The target, a pectinesterase inhibitor domain-containing protein from Pentapetalae, poses a problem of mixed chemistry. Its helices display carboxylates beside hydrophobic side chains and a few positive charges. A binder must cover this surface while compensating for the water it strips from charged groups.

Target sequence: MISIRLIRYNVTDTRCNVKILLKDKNLDPYVRRCLMDCFELYSDAITSIKLAMKSYNTKKFYDANIQISSIMDAATTCEDGFKEKDDVVSPLTKKNEITFQLSAVTLSVMNLIKNNV

Starting antibody Fv: VH: QVQLQESGPGLVKPSETLSLTCTVSGGSMGNARLSWIRQPPGKGLEWIGYIKHAGYETYNPSLKSRVTISVDTAKNQFSLNLNSVTAADTAVYYCARSGSRVRSPNGPGRRDHVWGQGTPVTVSS VL: DIVMTQSPLSLPVTPGEPASMSCRSSQSFLDEDDFDTLDWYLQKPGQSPQLLIYLASNQASGVSDRFSGSGSGTNFTLKISRVEAEDVGVYYCMQRYGPTRTFGPGTKVDIK

Structure prediction before any mutation:
């Protein structure tokens, strides 16, 4: 399924972007901690999307669904961290939105596949 | 707010299977690593393994052939099975939940790490 | 497998004074793309371990600013700027390089 491949690309790209942002020595300490959390969340998301691809290819759609759901939660958790402090702007809002939307579409398509078995 | 509690038998016979359950309360198991760690009497900590969700498990290589960690989302629990126990498996067993975030008035970005109280297990005939 | 060592194994301290302990791993970072994936835990007498420092230098939730972590590669240090009686216990470093986790043997901190 092409949407799973798009998730893999997007989570990999987002993790790379987070690491680039973390090279800035002058980051606000709060922003740095949020970015370190996001780095861990997206590192796990890369593992989860690889597991989802394997599960999908072996027709284990419930297992793939669990993996995709964890990726969607990673995106919201990463973004919500920045929003909990009033004067902080997330540098990852667009990338987190794309991850969430791709995950949501993938879950919807997989639900249609399960129901047509 | 999230609390963990180990449960299971405190005495297990050699060659049998040690089975422990960790009950998570005050929140969901969520997007977190659900771990088992043990501590033999008078010794240091030994990581046994963790699970994030079904199909995402990792184990200590020295125990991998004997250990299974599983999750029961409906009961908000995760479990440890350790097969073929010996006296060397006598320890206090801890469950732990670690995530990348804790929601609080002081903001995110701090790692949460909640441990159970620990449950002593003796392997003896 | 990664071997972790800590020194000293026993650290007598005096309240009000600074304290320092070290942790070494048998292997350095994997690639320049990874962080120093080393955490510090404190196990107070009769209690479960608690996280103090994650990723070498970041304070965990609710941890006093008296605790600081530093180091990179194979050598890491935990410092207490002013020791208090409540700091007594065993301090463990733990590495989480790759998929597995390894605790060090611990540094036991006691009042002189």
């Amino acid at each position: 399924m092409i949407s799973i491949r798009l998730i893999r690309y997007n989570v990999t790209d987002t993790r790379c972007n987070v690491k680039i942002l973390l090279k800035d020595k002058n980051l606000d300490p709060y922003v740095r901690r949020c970015l370190m959390d996001c780095f861990e969340l997206y590192s796990d998301a890369i593992t989860s999307i690889k597991l989802a691809m394997k599960s999908y290819n072996t027709k284990k759609f419930y297992d793939a669904n669990i993996q995709i759901s964890s990726i969607m939660d990673a995106a919201t958790t990463c973004e919500d961290g920045f929003k909990e402090k009033d004067d902080v702007v997330s540098p990852l809002t667009k990338k987190n939105e794309i991850t969430f939307q791709l995950s949501a579409v993938t879950l919807s398509v997989m639900n249609l596949i399960k129901n047509n078995v | 707010q999230v609390q963990l509690q180990e449960s299971g038998p405190g005495l297990v016979k050699p060659s049998e299977t040690l089975s422990l359950t960790c009950t998570v309360s005050g929140g969901s198991m969520g997007n977190a690593r659900l771990s088992w760690i043990r501590q033999p009497p008078g010794k240091g900590l030994e990581w046994i393994g963790y699970i994030k969700h079904a199909g995402y498990e990792t184990y200590n290589p020295s125990l991998k052939s004997r250990v299974t960690i599983s999750v029961d989302t409906a009961k908000n629990q995760f479990s440890l099975n350790l097969n073929s126990v010996t006296a060397a498996d006598t320890a206090v067993y801890y469950c732990a939940r670690s995530g990348s975030r804790v929601r609080s008035p002081n903001g995110p970005g701090r790692r949460d790490h909640v441990w159970g109280q620990g449950t002593p297990v003796t392997v003896s005939s | 497998d990664i071997v972790m060592t800590q020194s000293p194994l026993s650290l007598p301290v005096t309240p009000g004074e600074p304290a320092s302990m070290s942790c070494r791993s048998s292997q350095s970072f994997l690639d320049e793309d990874d962080f120093d994936t080393l955490d510090w835990y404190l196990q107070k007498p009769g209690q479960s371990p608690q996280l103090l420092i994650y990723l070498a230098s970041n304070q965990a939730s609710g941890v006093s600013d008296r605790f600081s972590g530093s180091g990179s590669g194979t050598n890491f240090t935990l410092k207490i700027s002013r020791v208090e009686a409540e700091d007594v216990g065993v301090y463990y470093c733990m590495q989480r390089y790759g998929p597995t986790r390894t605790f060090g043997p611990g540094t036991k901190v006691d009042i002189k």

Every structure and effect here comes from computational prediction rather than measurement. Numbering is sequential along each chain; antibody residues are marked VH or VL. Each variant is compared with the reference, the best design so far, beginning with the starting Fv.

## Variant 1

Problem: What does VH Val102→Ser do in CDR-H3?

Solution: Predicted binding is essentially unchanged. Neither side chain makes a steady target contact, so the substitution has little to act on. The reference stays.

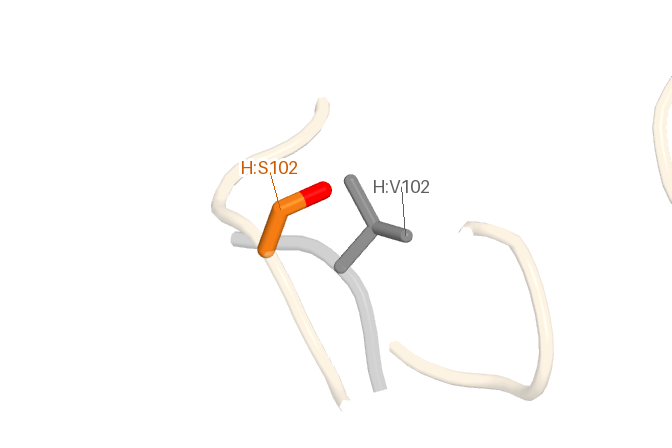
VH Val102→Ser, with no target residue near enough to draw; close-ups show old side chains in gray, new ones in orange and target residues in blue. Only one of the repeated predictions is pictured each time, with dashes for its possible hydrogen bonds; some don't hold up in repeat predictions, and the text doesn't count them.

## Variant 2

Problem: How does VH Gly107→Asn, in the same loop, fare?

Solution: The modelled interaction holds about level. Glycine grazes target Tyr30 and Glu84, while asparagine finds no steady partner. VH Arg101 loses its salt bridge to target Glu84 without evident cost. The substitution is dropped.

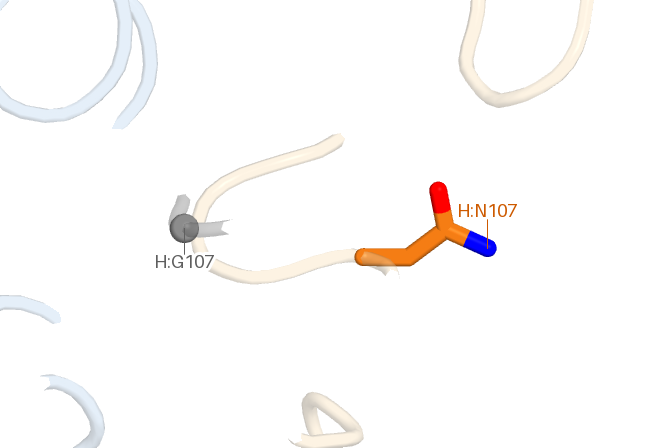
VH Gly107→Asn, with the old binder laid onto the new pose and no target residue within drawing range.

## Variant 3

Problem: What follows from VH Lys52→Phe + Ser100→Ile + Gly109→Pro?

Solution: The modelled interaction gets stronger. In CDR-H2, VH Phe52 rests against target Asp44, replacing a salt bridge. In CDR-H3, VH Ile100 meets target Asp37 and Leu41 as serine did, but with more nonpolar surface. VH Pro109 settles against target Gly81, whereas glycine only skimmed target Arg33 and Asp37.

VH Arg111 also gains a salt bridge to target Asp37, though some other polar contacts disappear. Better packing and a stiffer loop may contribute, but no substitution can be credited alone. This becomes the reference.

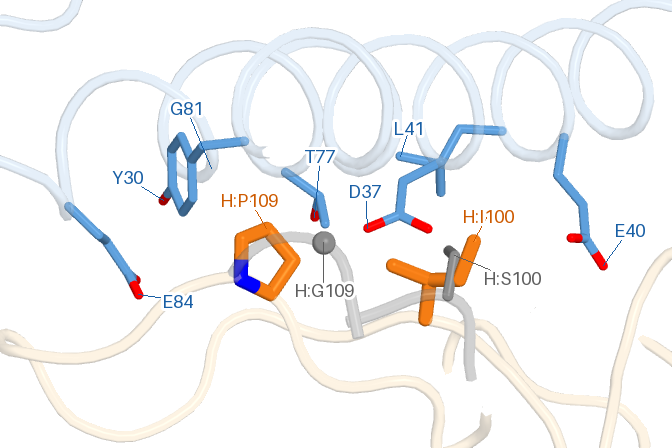
VH Ser100→Ile + Gly109→Pro, with target Asp37, Leu41, Gly81 and neighbours.

## Variant 4

Problem: What is the effect of VH Ile100→Lys?

Solution: The predicted loss is large. Isoleucine's contacts with target Asp37 and Leu41 vanish, lysine finds no steady partner, and the pose shifts. VH Arg111 also loses its salt bridge to target Glu40. Despite the nearby acids, this position seems to need packing more than charge. Isoleucine stays.

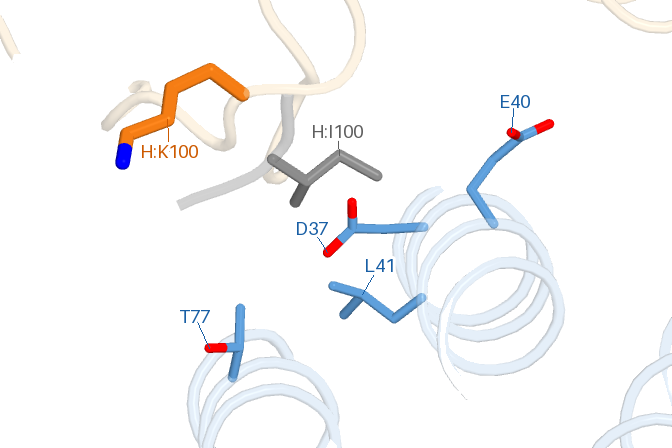
VH Ile100→Lys, with target Asp37, Glu40, Leu41 and Thr77.

## Variant 5

Problem: How does VH His53→Arg + VH Gly107→Leu + VL Tyr54→Arg compare?

Solution: It is a poorer predicted binder. VH position 53 trades a hydrogen bond to target Ser70 for one to the Ile66 backbone, and VH Leu107 makes no steady contact. Framework VL Arg54 contacts target Met36 and pairs with Asp37, where tyrosine only brushed target Arg33.

The pose shifts and VH Arg111 loses its own bridge to target Asp37. The arginines may compete, though the cause is not isolated. None is kept.

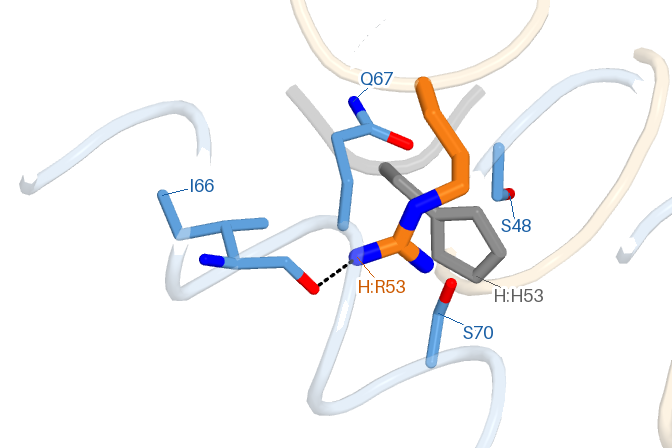
VH His53→Arg, with target Ser48, Ile66, Gln67 and Ser70.

## Variant 6

Problem: What comes of VH Gly55→Ala + VH Pro108→Arg + VL Thr37→Lys?

Solution: There is no clear predicted change. VH Ala55 loses glycine's faint contact with target Gln67, VH position 108 moves from target Tyr30 to Glu84, and VL Lys37 just reaches target Glu40. Neither added charge forms a salt bridge. The reference stands.

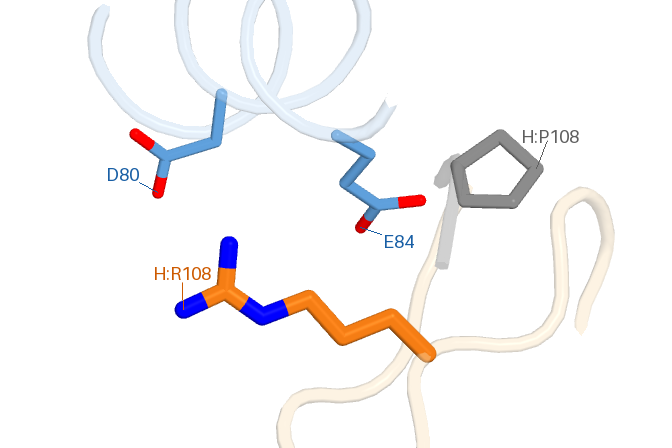
VH Pro108→Arg, with target Asp80 and Glu84 and the old binder laid onto the new pose.

## Variant 7

Problem: What does VH Val102→Ser do in the current reference?

Solution: This time it is predicted to boost binding. Valine lightly touches target Thr77, Asp80 and Glu84; serine brushes only Thr77. Elsewhere, VH Asn31 gains a hydrogen bond to the target Ser70 backbone and VL Asp33 pairs with target Arg15, while some other VL contacts go.

A small polar residue may sit more comfortably beside the carboxylates that this loop position now approaches. A substitution's value can depend on its background. This is the new reference.

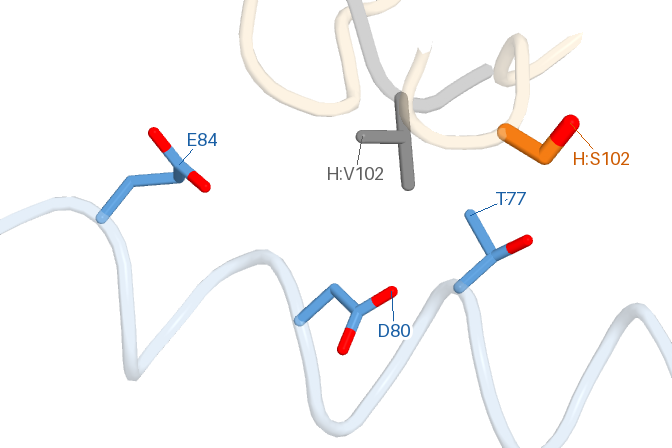
VH Val102→Ser, with target Thr77, Asp80 and Glu84.

## Variant 8

Problem: How does the Fv respond to VH Tyr56→Arg + VH Gly99→Arg + VL Tyr54→Phe?

Solution: The modelled interaction gets weaker. VH Arg56 lies against target Thr47 and Leu51 and hydrogen-bonds to Ser48, where tyrosine only grazed Leu51. VL Phe54 sits more closely against target Arg33, and VH position 99 remains out of contact.

However, the pose shifts, breaking hydrogen bonds from VH Asn31 and His53 to target Ser70 and Ser48, respectively. These losses may outweigh the local gains. The reference stays.

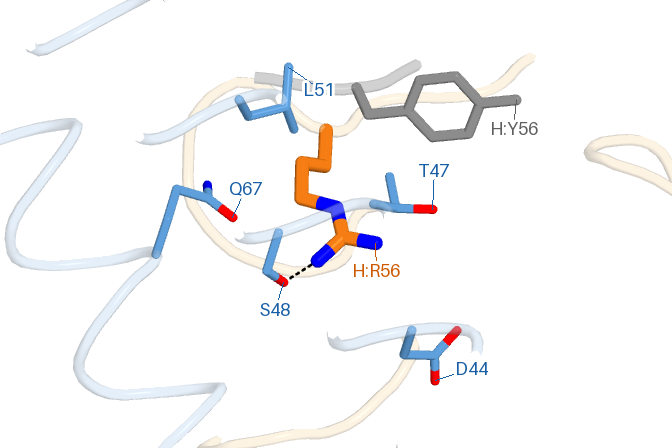
VH Tyr56→Arg, with target Thr47, Ser48, Leu51 and neighbours.

## Variant 9

Problem: What happens with VH His53→Asn + Arg111→Lys + His113→Pro?

Solution: Predicted binding stays about the same. VH Asn53 preserves hydrogen bonds to target Ser48 and Ser70 and adds bonding to Gln67. VH Lys111 retains the salt bridges to target Asp37 and Glu40, while VH position 113 remains out of contact. Conserved chemistry probably explains the tie. Nothing is carried forward.

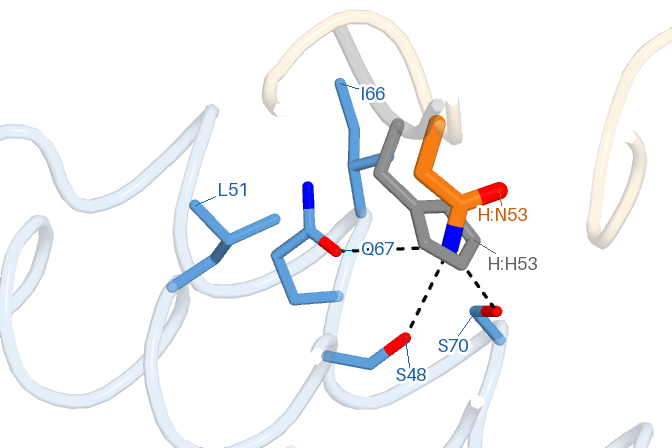
VH His53→Asn, with target Ser48, Gln67, Ser70 and neighbours.

## Variant 10

Problem: What results from VH Ser102→Trp?

Solution: The variant is predicted to bind far more weakly. Tryptophan presses against target Thr77, Asp80 and Glu84, where serine hardly reached Thr77. Its bulky ring may shield the carboxylates from water without compensation, consistent with serine's advantage over valine in variant 7. Serine stays.

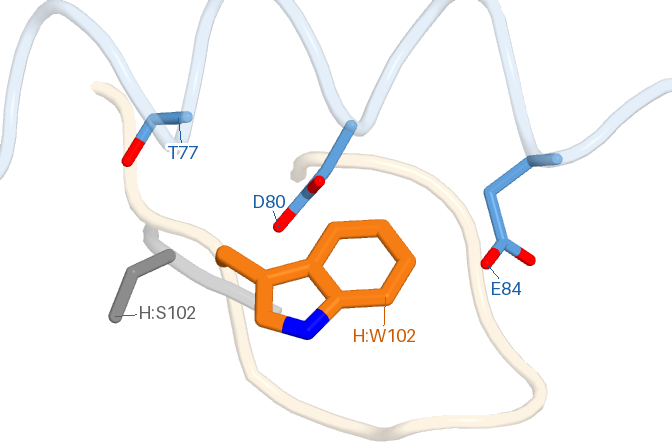
VH Ser102→Trp, with target Thr77, Asp80 and Glu84.

## Variant 11

Problem: What does VH Arg111→Gly do in CDR-H3?

Solution: It is predicted to diminish binding sharply. The salt bridges to target Asp37 and Glu40 disappear, and glycine contacts nothing steadily. VH Arg110 picks up target Asp37 but apparently cannot compensate. Arginine is retained.

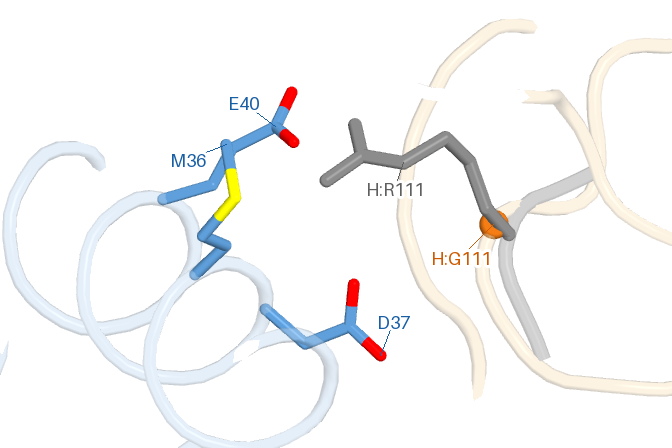
VH Arg111→Gly, with target Met36, Asp37 and Glu40.

## Variant 12

Problem: How does VH Arg111→Pro + VL Glu32→Tyr + VL Asn58→Leu fare?

Solution: This is a much poorer predicted binder. VH Pro111 forfeits the bridges to target Asp37 and Glu40. VL Tyr32 keeps the backbone hydrogen bond to target Lys19, and VL position 58 moves from target Met36 to Arg33. Variant 11 makes the missing arginine the likeliest cause, though the VL substitutions may contribute. All are discarded.

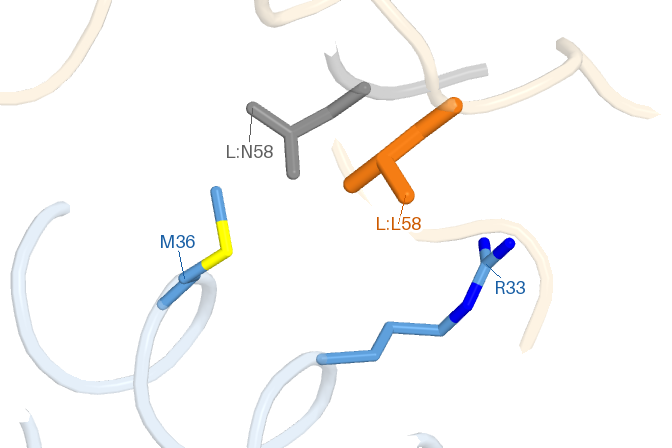
VL Asn58→Leu, with target Arg33 and Met36.

## Variant 13

Problem: What follows from VH Pro108→Asn?

Solution: The result is a predicted loss. Proline leans against target Glu84, while asparagine has no steady contact, and new hydrogen bonds from VH Ser102 and Ser104 do not compensate. Arginine also reached Glu84 in the neutral variant 6, so contact here may matter more than proline's rigidity. Proline stays.

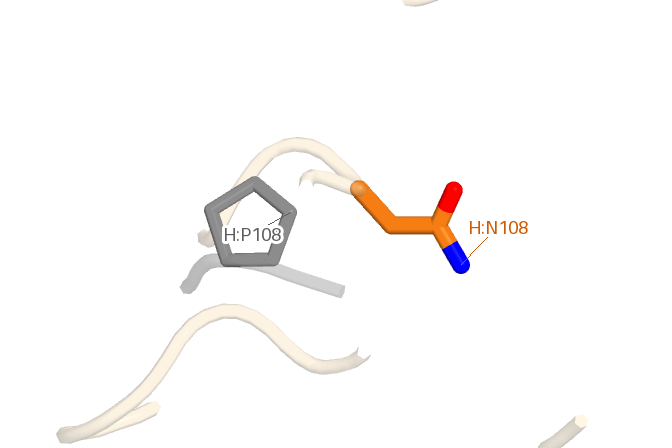
VH Pro108→Asn, with the old binder laid onto the new pose and no target residue close enough to show.

## Variant 14

Problem: How does the isomer substitution VH Ile100→Leu compare?

Solution: Leucine is predicted to bind more weakly. It keeps contact with target Asp37 and Leu41 but loses Glu40, and VH Asn31 loses its hydrogen bond to the target Ser70 backbone. Both isomers are hydrophobic, so isoleucine's branching near the backbone probably fits better. The reference stands.

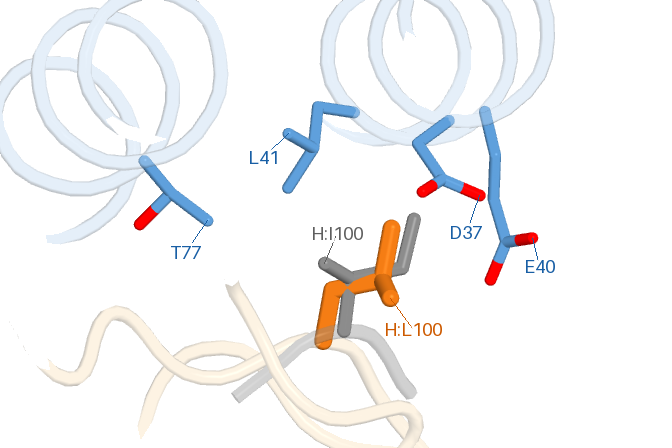
VH Ile100→Leu, with target Asp37, Glu40, Leu41 and Thr77.

## Variant 15

Problem: What is the effect of VH Arg110→Gly in CDR-H3?

Solution: It brings a predicted gain. Neither residue contacts the target steadily, but VH Ile100 and Ser102 now rest against target Thr77, and the VH Arg103 backbone hydrogen-bonds to target Asp80. The benefit seems indirect: glycine may let the loop settle closer. This becomes the reference.

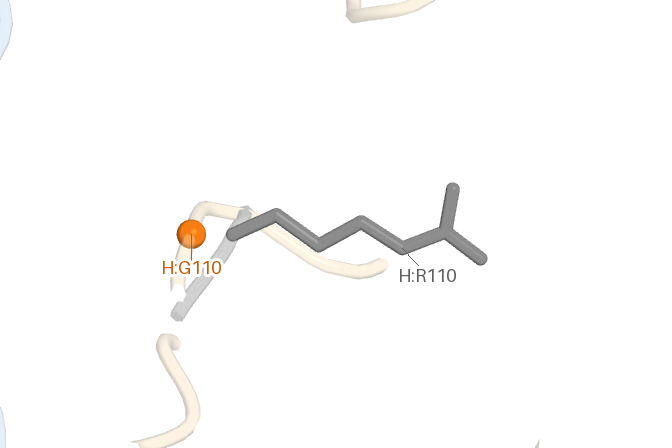
VH Arg110→Gly, with no target residue near enough to draw.

## Variant 16

Problem: What does VH Arg33→Phe do in CDR-H1?

Solution: The modelled interaction gets much weaker. A salt bridge to target Asp44 becomes a glancing contact, and VH Ile100 loses target Asp37, Glu40 and Thr77. With VH Lys52 already replaced, Asp44 is probably left without a countercharge. Arginine stays.

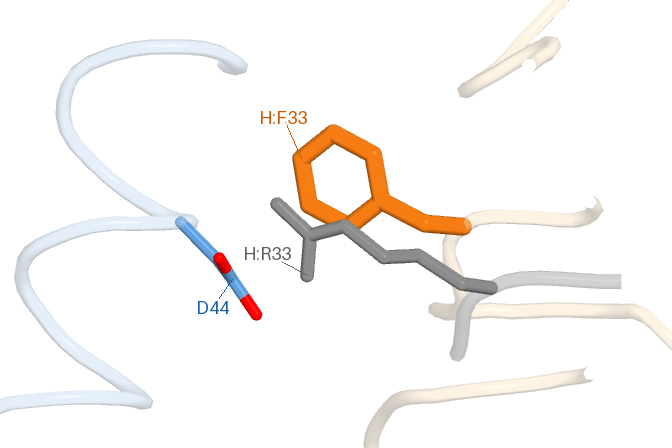
VH Arg33→Phe, with target Asp44.

## The resulting design

Variant 15 is the best overall, carrying VH Lys52→Phe + Ser100→Ile + Val102→Ser + Gly109→Pro + Arg110→Gly. It is a far better predicted binder than the starting Fv, with a confidently modelled interface.

Final Fv: VH: QVQLQESGPGLVKPSETLSLTCTVSGGSMGNARLSWIRQPPGKGLEWIGYIFHAGYETYNPSLKSRVTISVDTAKNQFSLNLNSVTAADTAVYYCARSGIRSRSPNGPPGRDHVWGQGTPVTVSS VL: DIVMTQSPLSLPVTPGEPASMSCRSSQSFLDEDDFDTLDWYLQKPGQSPQLLIYLASNQASGVSDRFSGSGSGTNFTLKISRVEAEDVGVYYCMQRYGPTRTFGPGTKVDIK

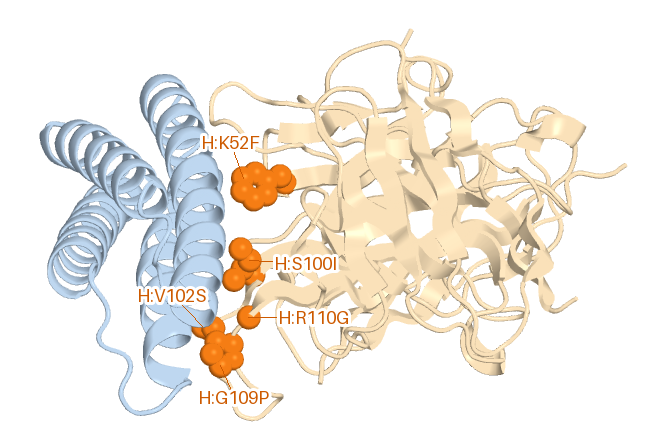
The final complex, with the target pale blue, the binder pale orange and side chains that differ from the start as orange spheres.

## What this target wants

The predictions favor precisely placed positive charges: VH Arg33 for target Asp44, and VH Arg111 for target Asp37 and Glu40. Lysine at VH 111 appears tolerated, though it is tested only in combination.

They also favor isoleucine at VH 100 against target Leu41 and its neighbours, a small polar residue at VH 102, proline over asparagine at VH 108, and glycine at VH 110. VH Phe52 and Pro109 provide packing, with their individual value unresolved. Around this core, VH His53 hydrogen-bonds to target Ser70, VH Arg103 pairs with target Glu84, VL Asp33 pairs with target Arg15, and VL Phe35 covers target Met36 and Phe39.

The predictions argue against removing the charges at VH 33 or 111, placing bulk at VH 102, or adding positive residues simply because the surface is acidic.